Recognition of a bacteriocin immunity protein by an antibody Fv

The target is a bacteriocin immunity protein from Ligilactobacillus, one of a class that protects bacteria from their own antimicrobial peptides. The site is a short, polar loop and the helices around it, which expose both aliphatic and charged side chains.

Target sequence: MEEKITENEIVRESYNFILDSSITDNERKAFINFKNSLGVGTEFSSALLDLSGDLRQIAVKNISKHVGLTPNVSEFYQKIVNYGQIKLNWARGLASYGMLF

Starting Fv: VH: EVQLVQSGAEVKKPGSSVKVSCKASGGSSSLILISWVRQAPGQGLEWMGVILIQVGVTNYAQKFQGRVTITADESTSTAYMELSSLRSEDTAVYYCARRKRPEDSYRSLAYWGQGTLVTVSS VL: NFMLTQPHSVSESPGKTVTISCTRSSGSFGSYGVQWYQQRPGSAPTTVIYDNSKRPSGVPDRFSGSIDSSSNSASLTISGLKTEDEADYYCQSYGYRNVTMVFGGGTKLTVL

Folding the sequences together gives this model.
Amino acid sequence: MEEKITENEIVRESYNFILDSSITDNERKAFINFKNSLGVGTEFSSALLDLSGDLRQIAVKNISKHVGLTPNVSEFYQKIVNYGQIKLNWARGLASYGMLF
Amino acid sequence: EVQLVQSGAEVKKPGSSVKVSCKASGGSSSLILISWVRQAPGQGLEWMGVILIQVGVTNYAQKFQGRVTITADESTSTAYMELSSLRSEDTAVYYCARRKRPEDSYRSLAYWGQGTLVTVSS
Amino acid sequence: NFMLTQPHSVSESPGKTVTISCTRSSGSFGSYGVQWYQQRPGSAPTTVIYDNSKRPSGVPDRFSGSIDSSSNSASLTISGLKTEDEADYYCQSYGYRNVTMVFGGGTKLTVL
């Protein structure tokens, strides 16, 4: 059974990546920016969108070189995208009267 | 070109502390991960900990928890390693070292400082 | 935590092949990787193998590295031994969250 990632787990995993030897400096910068955003009081949802956007940009830039996100970051990225998609799907469900993003 | 230049040799008494500096220069990376590795005379390499200079985030080997403090000064790209409560078995050459840029998929410690001999004797 | 175990010493004649082993006590080399360093007396270590089997620029192709997942071991192989290969050799791997580092005890290579 696969557990869904929580807000606290997202923060903990993101901070753990900062010293991780297996990730790239571009990935590391994304996690540092996320940590700094939370440190100055940015809302979690806003900081997470920035993080997922940064990681998506890294993945897109590298696709022509057959170099995506590192494996551990890629796995984590899927978890945070899934977390965000669940929140978006919930909002769409509540807004069955046609609200759009 | 990447260079790591360490502070000079030190002679210390048991029970005191030592602080070794490591100035990083050259290279194109904006993020500098510095590891500290020591080597007692005739002995092997022993990892002590790591710091990301730009953020000050650290991790220490369990053996040195409570005795080692690694700090950084981002403005000078310098890392410091301080070891307290020195004993004779802390006599060693202390190295700082770093890896090449991670985008080169190079996880070894590619660049080493010249080493700093710390001698602990009464 | 985990340990990396190396033989204390190995020796072989010039022109021959030597293999230096490194066994990891827990966690896999496949997940954490292995690096190999050469150290001559009075000098800092230098990388001869990184990421299990890759050679840095300038390292001769007679240096090769491999891992064996079934025995959780790594090997540094030096063929065509030269007297300048006489040195101490260390394996190194990562531990917890790829943050911590552990070195093997080192192997003294004598070329007779």
């Amino acid at each position: 059974m696969e557990e869904k990632i929580t807000e606290n787990e997202i923060v903990r995993e993101s901070y753990n990546f900062i010293l991780d030897s297996s990730i790239t400096d571009n990935e590391r910068k994304a996690f540092i920016n996320f940590k700094n955003s939370l440190g100055v009081g940015t809302e979690f949802s806003s900081a997470l969108l920035d993080l997922s956007g940064d990681l998506r940009q890294i993945a897109v830039k590298n696709i022509s070189k057959h170099v995506g996100l590192t494996p551990n970051v890629s796995e984590f990225y899927q978890k945070i995208v899934n977390y965000g998609q669940i929140k978006l799907n919930w909002a769409r469900g509540l807004a069955s009267y046609g609200m759009l993003f | 070109e990447v260079q790591l230049v360490q502070s000079g040799a030190e002679v210390k008494k048991p029970g005191s502390s030592v602080k070794v500096s490591c100035k990083a220069s050259g290279g194109s990376s904006s993020l500098i991960l510095i590891s500290w590795v020591r080597q007692a005379p005739g002995q092997g390499l022993e990892w002590m900990g790591v710091i990301l200079i730009q953020v000050g985030v650290t991790n220490y080997a369990q053996k040195f928890q409570g005795r080692v403090t690694i700090t950084a000064d981002e403005s000078t790209s310098t890392a410091y390693m301080e070891l307290s409560s020195l004993r004779s078995e802390d006599t060693a050459v202390y190295y700082c070292a770093r890896r090449k840029r991670p985008e080169d998929s190079y996880r070894s410690l590619a660049y080493w400082g010249q080493g700093t001999l710390v001698t602990v004797s009464s | 935590n985990f340990m990396l175990t190396q033989p204390h010493s190995v020796s072989e004649s010039p022109g021959k092949t030597v293999t230096i082993s490194c066994t990891r006590s827990s966690g896999s080399f496949g997940s954490y990787g292995v690096q190999w360093y050469q150290q001559r007396p009075g000098s800092a270590p230098t990388t001869v193998i990184y990421d299990n089997s890759k050679r840095p620029s300038g390292v001769p192709d007679r240096f090769s590295g491999s891992i064996d997942s079934s025995s959780n071991s790594a090997s540094l192989t030096i063929s065509g031994l030269k007297t300048e290969d006489e040195a101490d050799y260390y394996c190194q791997s990562y531990g917890y969250r790829n943050v911590t580092m552990v070195f093997g005890g080192g192997t003294k290579l004598t070329v007779l």

Binder residues carry H: for the heavy chain or L: for the light, with sequential numbering along each, while target residues have no prefix. The target loop runs from Asp20 to Thr24, preceded by Leu19 and followed by a helix bearing Asp25, Arg28, Lys29 and Ile32. Each variant is compared with the parent sequence, the best design up to that point. All structures and effects on binding are computed rather than measured.

1. The first variant has serine in place of H:Arg99, a CDR-H3 residue that rests against Ser21 and hydrogen-bonds to its backbone, close to the like charge of Arg28. The replacement likely favors complex formation. Serine makes no lasting contact, so relief of repulsion may outweigh the lost bond in this setting. The variant becomes the parent sequence.

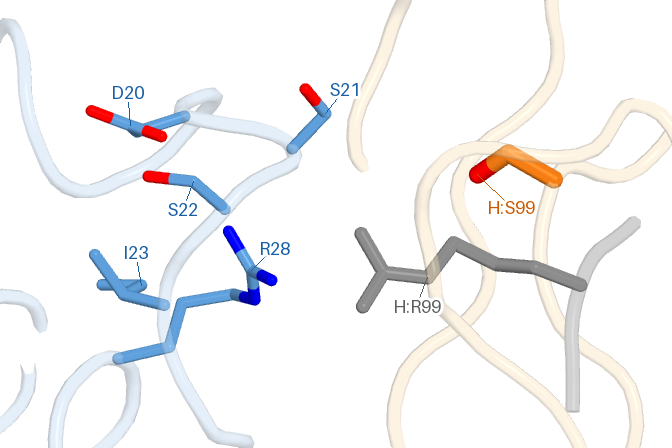
Serine in place of H:Arg99 near Ser21 and Arg28, with the old side chain gray, the new one orange and target residues blue. These views use one predicted model apiece and draw its polar contacts as dashes; only those that persist from model to model count as bonds in the text.

2. Isoleucine in place of H:Leu33 is combined with phenylalanine in place of H:Leu52. The first leucine, in CDR-H1, grazes Leu19 and Arg28; the second, in CDR-H2, lies against Ile32. This variant is predicted to be a far worse binder than the parent sequence and is dropped. No reliable binding arrangement emerges, so contacts cannot explain the loss, and neither replacement can be singled out.

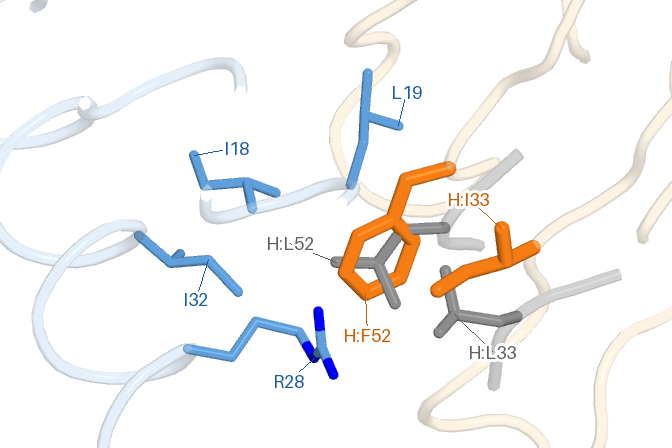
Isoleucine in place of H:Leu33 and phenylalanine in place of H:Leu52, with Leu19, Arg28 and Ile32.

3. Serine goes in place of H:Arg107, which makes slight contact with Ser21 and Ser22 from CDR-H3. In this binder, the replacement reduces predicted binding, and arginine stays. Serine retains only a faint contact with Ser21, suggesting that it is too short to reach along the target loop.

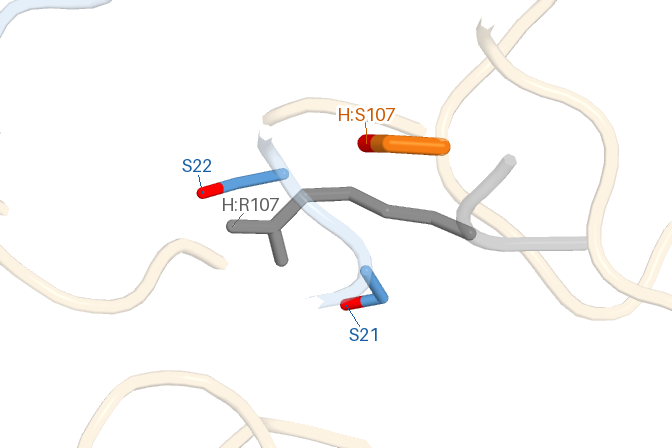
Serine in place of H:Arg107, with Ser21 and Ser22.

4. Proline in place of H:Ser30, a CDR-H1 residue that brushes Lys29, accompanies tryptophan in place of H:Arg107, beside Ser21 and Ser22. If both go ahead, the parent sequence is expected to remain by far the better binder. Proline has no persistent contact, and tryptophan only skims Ser21. A constrained backbone, an ill-fitting ring or both could be responsible.

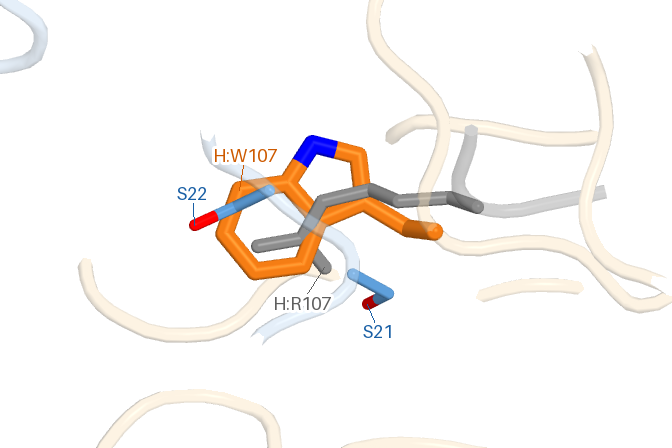
Tryptophan in place of H:Arg107, with Ser21 and Ser22.

5. CDR-H2 receives threonine in place of H:Val50, which lightly touches Leu19, and lysine in place of H:Leu52, which meets Ile32. What the pair produces is much weaker predicted binding, and neither is kept. The modelled complex is too uncertain to assign contacts. Polar groups plausibly suit these aliphatic partners poorly, though each replacement's share is unknown.

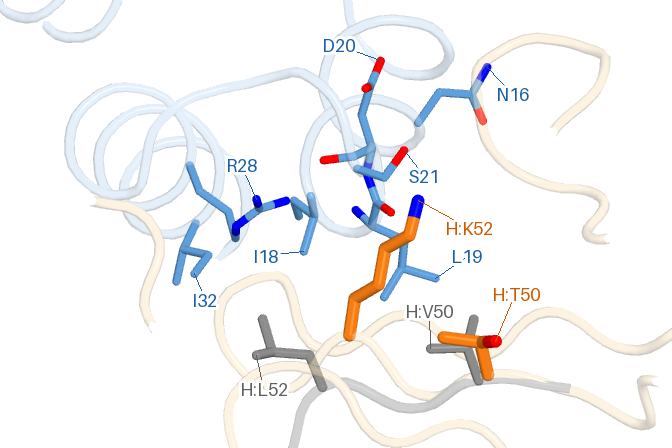
Threonine in place of H:Val50 and lysine in place of H:Leu52, superimposed on the parent's pose near Leu19 and Ile32.

6. Lysine stands in place of H:Arg101, a CDR-H3 residue with no stable target contact. Should the binder carry it, its predicted affinity will hold about steady. Lysine keeps the positive charge and likewise does not engage the target. The parent sequence is retained.

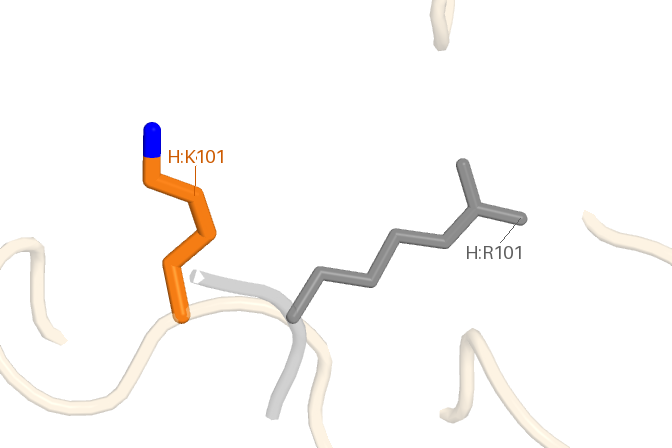
Lysine in place of H:Arg101, with no target residue near enough to show.

7. Glutamate in place of H:Asp104 lengthens an acidic CDR-H3 side chain that has no regular partner on the target. The replacement likely leaves complex formation essentially unaffected. The extra methylene brings no new contact, and aspartate stays.

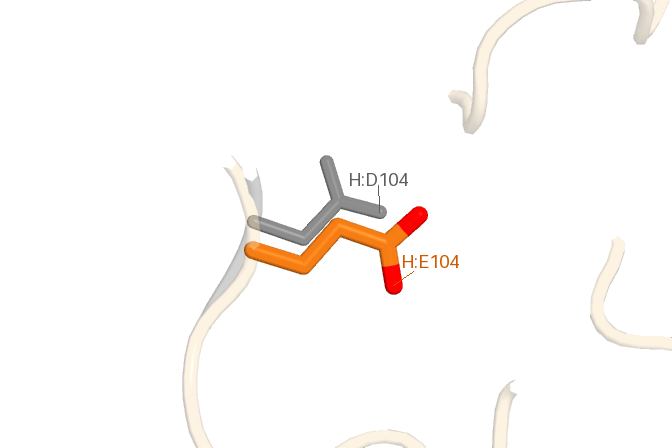
Glutamate in place of H:Asp104, with no target residue nearby.

8. Arginine is put in place of H:Lys100, also in CDR-H3 and without sustained target contact. The variant is computed to be about as good a binder as the parent sequence. Arginine finds no partner either, which probably explains the indifference, and it is not adopted.

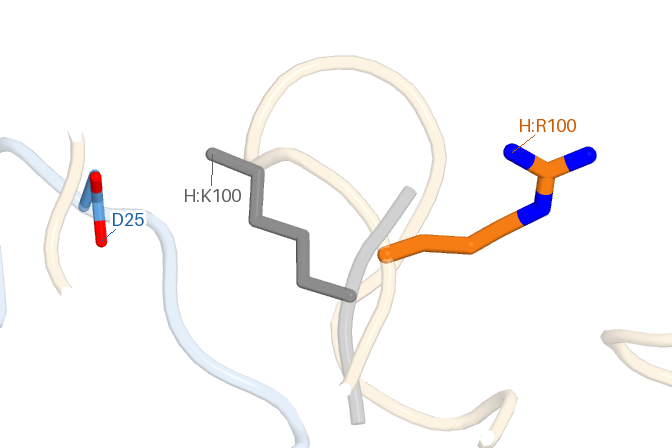
Arginine in place of H:Lys100, with Asp25.

9. Aspartate in place of H:Val57 comes with glutamine in place of L:Asn98. The CDR-H2 valine lies against Leu19 and Lys35; the CDR-L3 asparagine touches Ser22 and hydrogen-bonds through its backbone to Ser21. In this binder, the pair sharply reduces predicted binding and is discarded. Yet aspartate contacts Ile18 and Leu19 and forms a salt bridge with Lys35, while glutamine keeps the old interactions and also reaches Asp20. Burying a carboxylate against aliphatic residues may cost more than the bridge returns, but glutamine could also contribute to the loss.

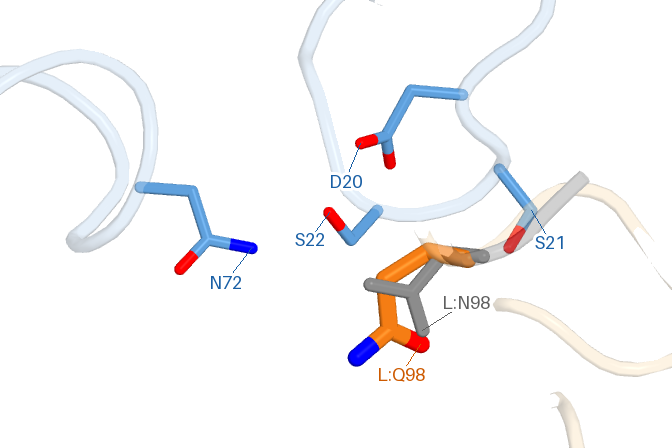
Glutamine in place of L:Asn98, with Asp20, Ser21, Ser22 and Asn72.

10. Glycine goes in place of L:Arg97, a CDR-L3 residue that forms a salt bridge with Glu13 and leans on Asn16. If this goes ahead, the parent sequence is predicted to be outperformed as a binder. Glycine merely brushes Asp20, so the contacts do not account for the gain; its backbone freedom may help the loop settle. The replacement is carried forward.

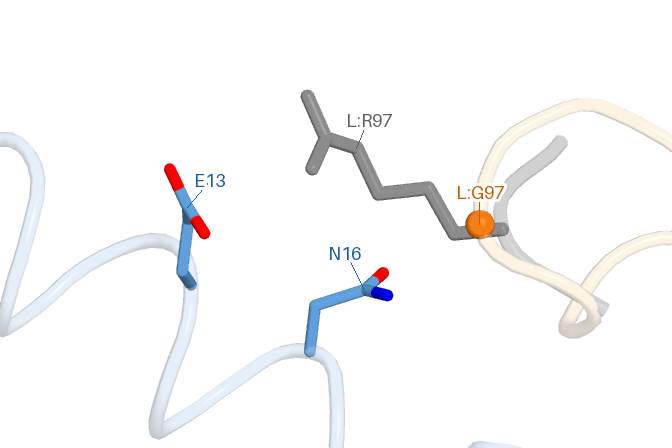
Glycine in place of L:Arg97, with Glu13 and Asn16.

11. Tyrosine stands in place of H:Arg107, which in the current parent sequence sits against Ser21 and Ser22. What it produces is far weaker modelled binding, so arginine remains. Tyrosine contacts Ser21 and Arg28 and hydrogen-bonds to Asp25 and Arg28, but gives up Ser22. Taken with the serine and tryptophan variants, this suggests that a long, flexible cation along the loop is worth more than these new bonds.

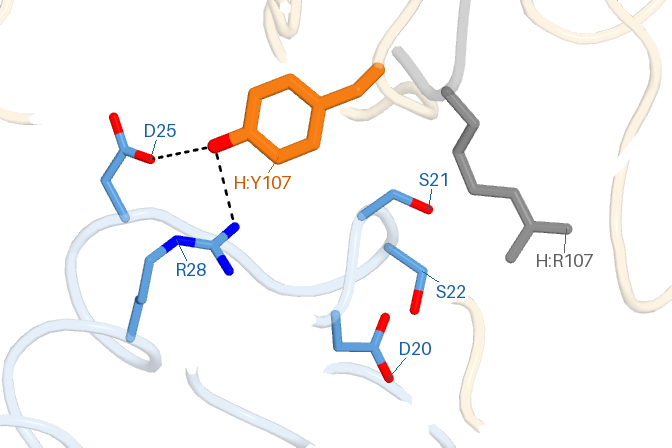
Tyrosine in place of H:Arg107, with Ser21, Ser22, Asp25 and Arg28.

12. Arginine returns in place of H:Ser99, together with leucine in place of H:Ser105. Neither CDR-H3 serine has a lasting target contact. Should the binder carry both replacements, its predicted affinity will rise. Arginine regains its contact and hydrogen bond with Ser21, still close to Arg28, and leucine grazes Thr24. Elsewhere, H:Ser30 gains a hydrogen bond to Lys29 and H:Pro102 settles against Asp25. Since removing this arginine helps in variant 1, its value may depend on its surroundings, or leucine may offset its cost; no variant separates the two. Both enter the parent sequence.

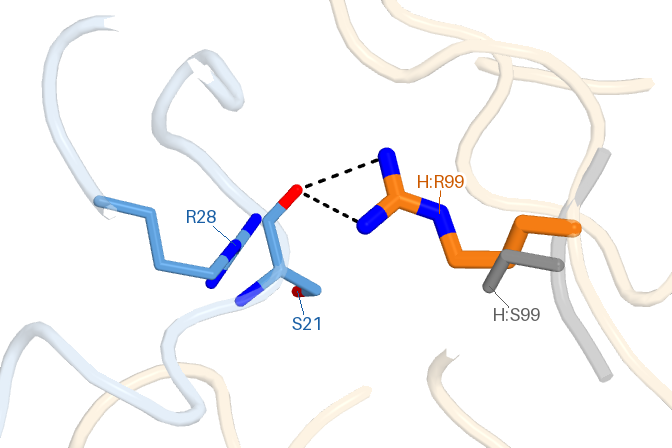
Arginine in place of H:Ser99, with Ser21 and Arg28.

13. Glutamate in place of H:Asp104 recurs in the new parent sequence, where aspartate still has no target partner. It likely leaves complex formation much as it is. Glutamate again makes no steady contact, consistent with a position outside the interface, and is not kept.

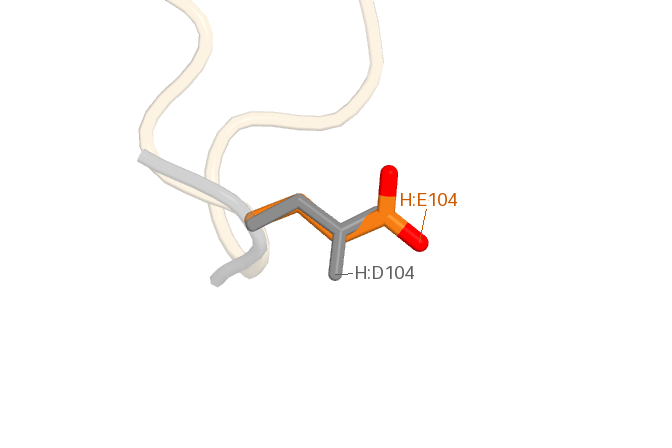
Glutamate in place of H:Asp104, with no target residue close enough to appear.

14. Lysine goes in place of L:Asn98, which rests on Ser22 while its backbone bonds to Ser21. The variant is predicted to be a much worse binder than the parent sequence and is set aside. The backbone bonds survive, but the Ser22 contact disappears, as does a hydrogen bond from H:Arg107 to Ser21. A longer, charged side chain may disturb the way both chains meet the loop.

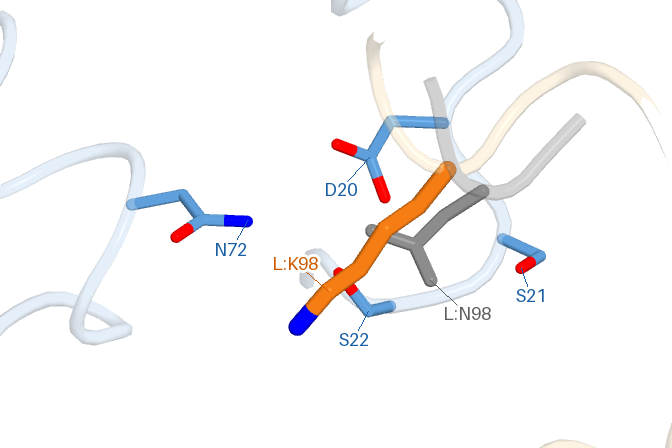
Lysine in place of L:Asn98, with Asp20, Ser21, Ser22 and Asn72.

15. Asparagine stands in place of H:Leu31, a CDR-H1 residue lying across Asp25, Arg28, Lys29 and Ile32. In this binder, the replacement lowers computed binding, and leucine is retained. Asparagine hydrogen-bonds to Asp25 and still touches Arg28, but loses Lys29 and Ile32, while H:Ser30 loses its bond to Lys29. Local polar bonds apparently cannot make up for broad nonpolar coverage of the helix.

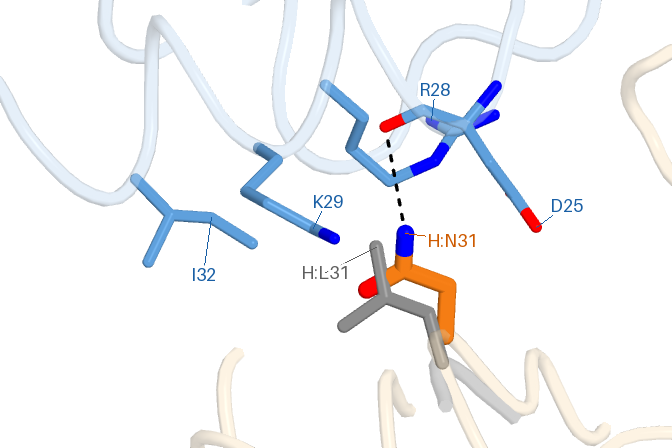
Asparagine in place of H:Leu31, with Asp25, Arg28, Lys29 and Ile32.

16. Tryptophan is put in place of H:Leu33, which only just reaches Leu19 and Arg28. If this goes ahead, the parent sequence is expected to stay much the better binder. Tryptophan hydrogen-bonds to the Leu19 backbone and presses on Arg28, and H:Val55 gains contact with Lys35. However, H:Leu31 loses Asp25 and Arg28, and the bond from H:Ser30 to Lys29 breaks. The large ring seems to make its contacts at its neighbors' expense.

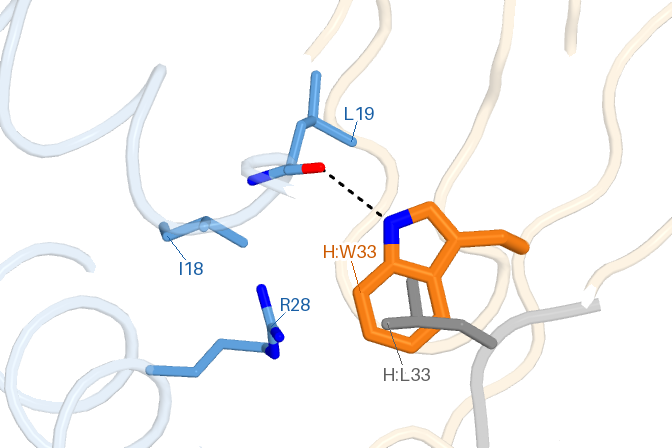
Tryptophan in place of H:Leu33, with Ile18, Leu19 and Arg28.

17. Tyrosine goes in place of H:Val50, which has a marginal contact with Leu19. What this produces is far weaker predicted binding, and valine stays. The complex cannot be placed with confidence, so crowding by the ring is only a conjecture.

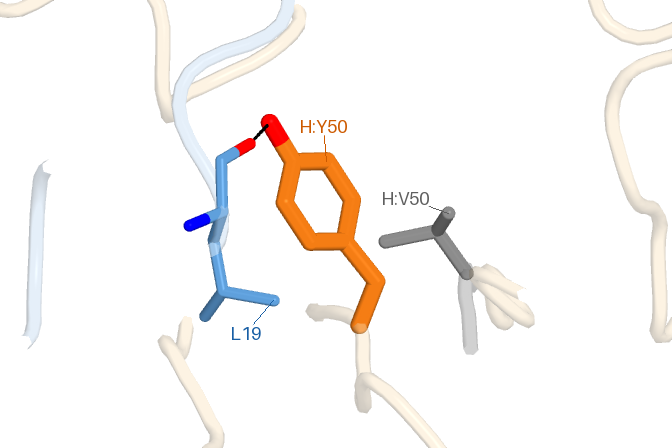
Tyrosine in place of H:Val50, with Leu19.

The best design overall is variant 12, which has a confidently modelled interface and is predicted to bind far better than the starting Fv. With H:Arg99 restored, it differs from the start only by glycine in place of L:Arg97 and leucine in place of H:Ser105.

Final Fv: VH: EVQLVQSGAEVKKPGSSVKVSCKASGGSSSLILISWVRQAPGQGLEWMGVILIQVGVTNYAQKFQGRVTITADESTSTAYMELSSLRSEDTAVYYCARRKRPEDLYRSLAYWGQGTLVTVSS VL: NFMLTQPHSVSESPGKTVTISCTRSSGSFGSYGVQWYQQRPGSAPTTVIYDNSKRPSGVPDRFSGSIDSSSNSASLTISGLKTEDEADYYCQSYGYGNVTMVFGGGTKLTVL

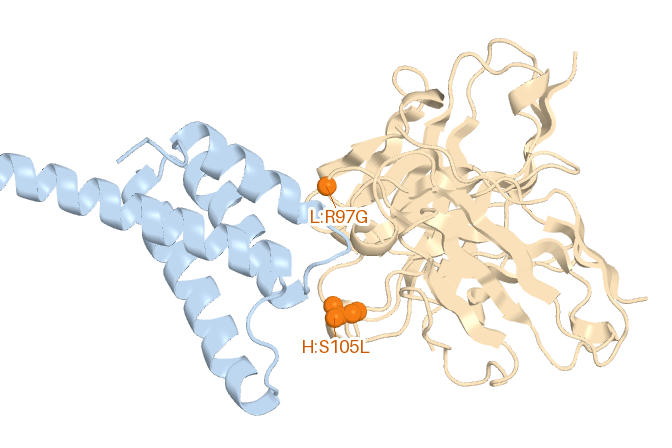
The whole final complex, with the target pale blue, the binder pale orange and side chains that differ from the start as orange spheres.

Against the target's helices, the predictions favor aliphatic side chains of moderate size. H:Leu31 spans Asp25 to Ile32, H:Leu52 and H:Val55 meet Ile32, and H:Val57 and L:Val99 cover Leu19, with H:Leu33 and H:Val50 close by. Alongside them, the small polar H:Ser29 and H:Ser30 hydrogen-bond to Asp25 and Lys29, respectively.

At Ser21 and Ser22, they favor the long, cationic H:Arg107 and the compact amide of L:Asn98, with L:Tyr94 also against Ser21. Glycine is preferred to arginine at L:97, and H:Arg99 is favored as part of a pair with H:Leu105. Charge-preserving replacements at H:100, H:101 and H:104 matter little.

The predictions argue against aromatic bulk at H:33, H:50 and H:107, serine at H:107, lysine at L:98 and asparagine at H:31. Paired replacements also suggest, less firmly, avoiding charges opposite Leu19 and Ile32. On this target, they favor preserving the existing fit over adding hydrogen bonds or salt bridges that disturb it.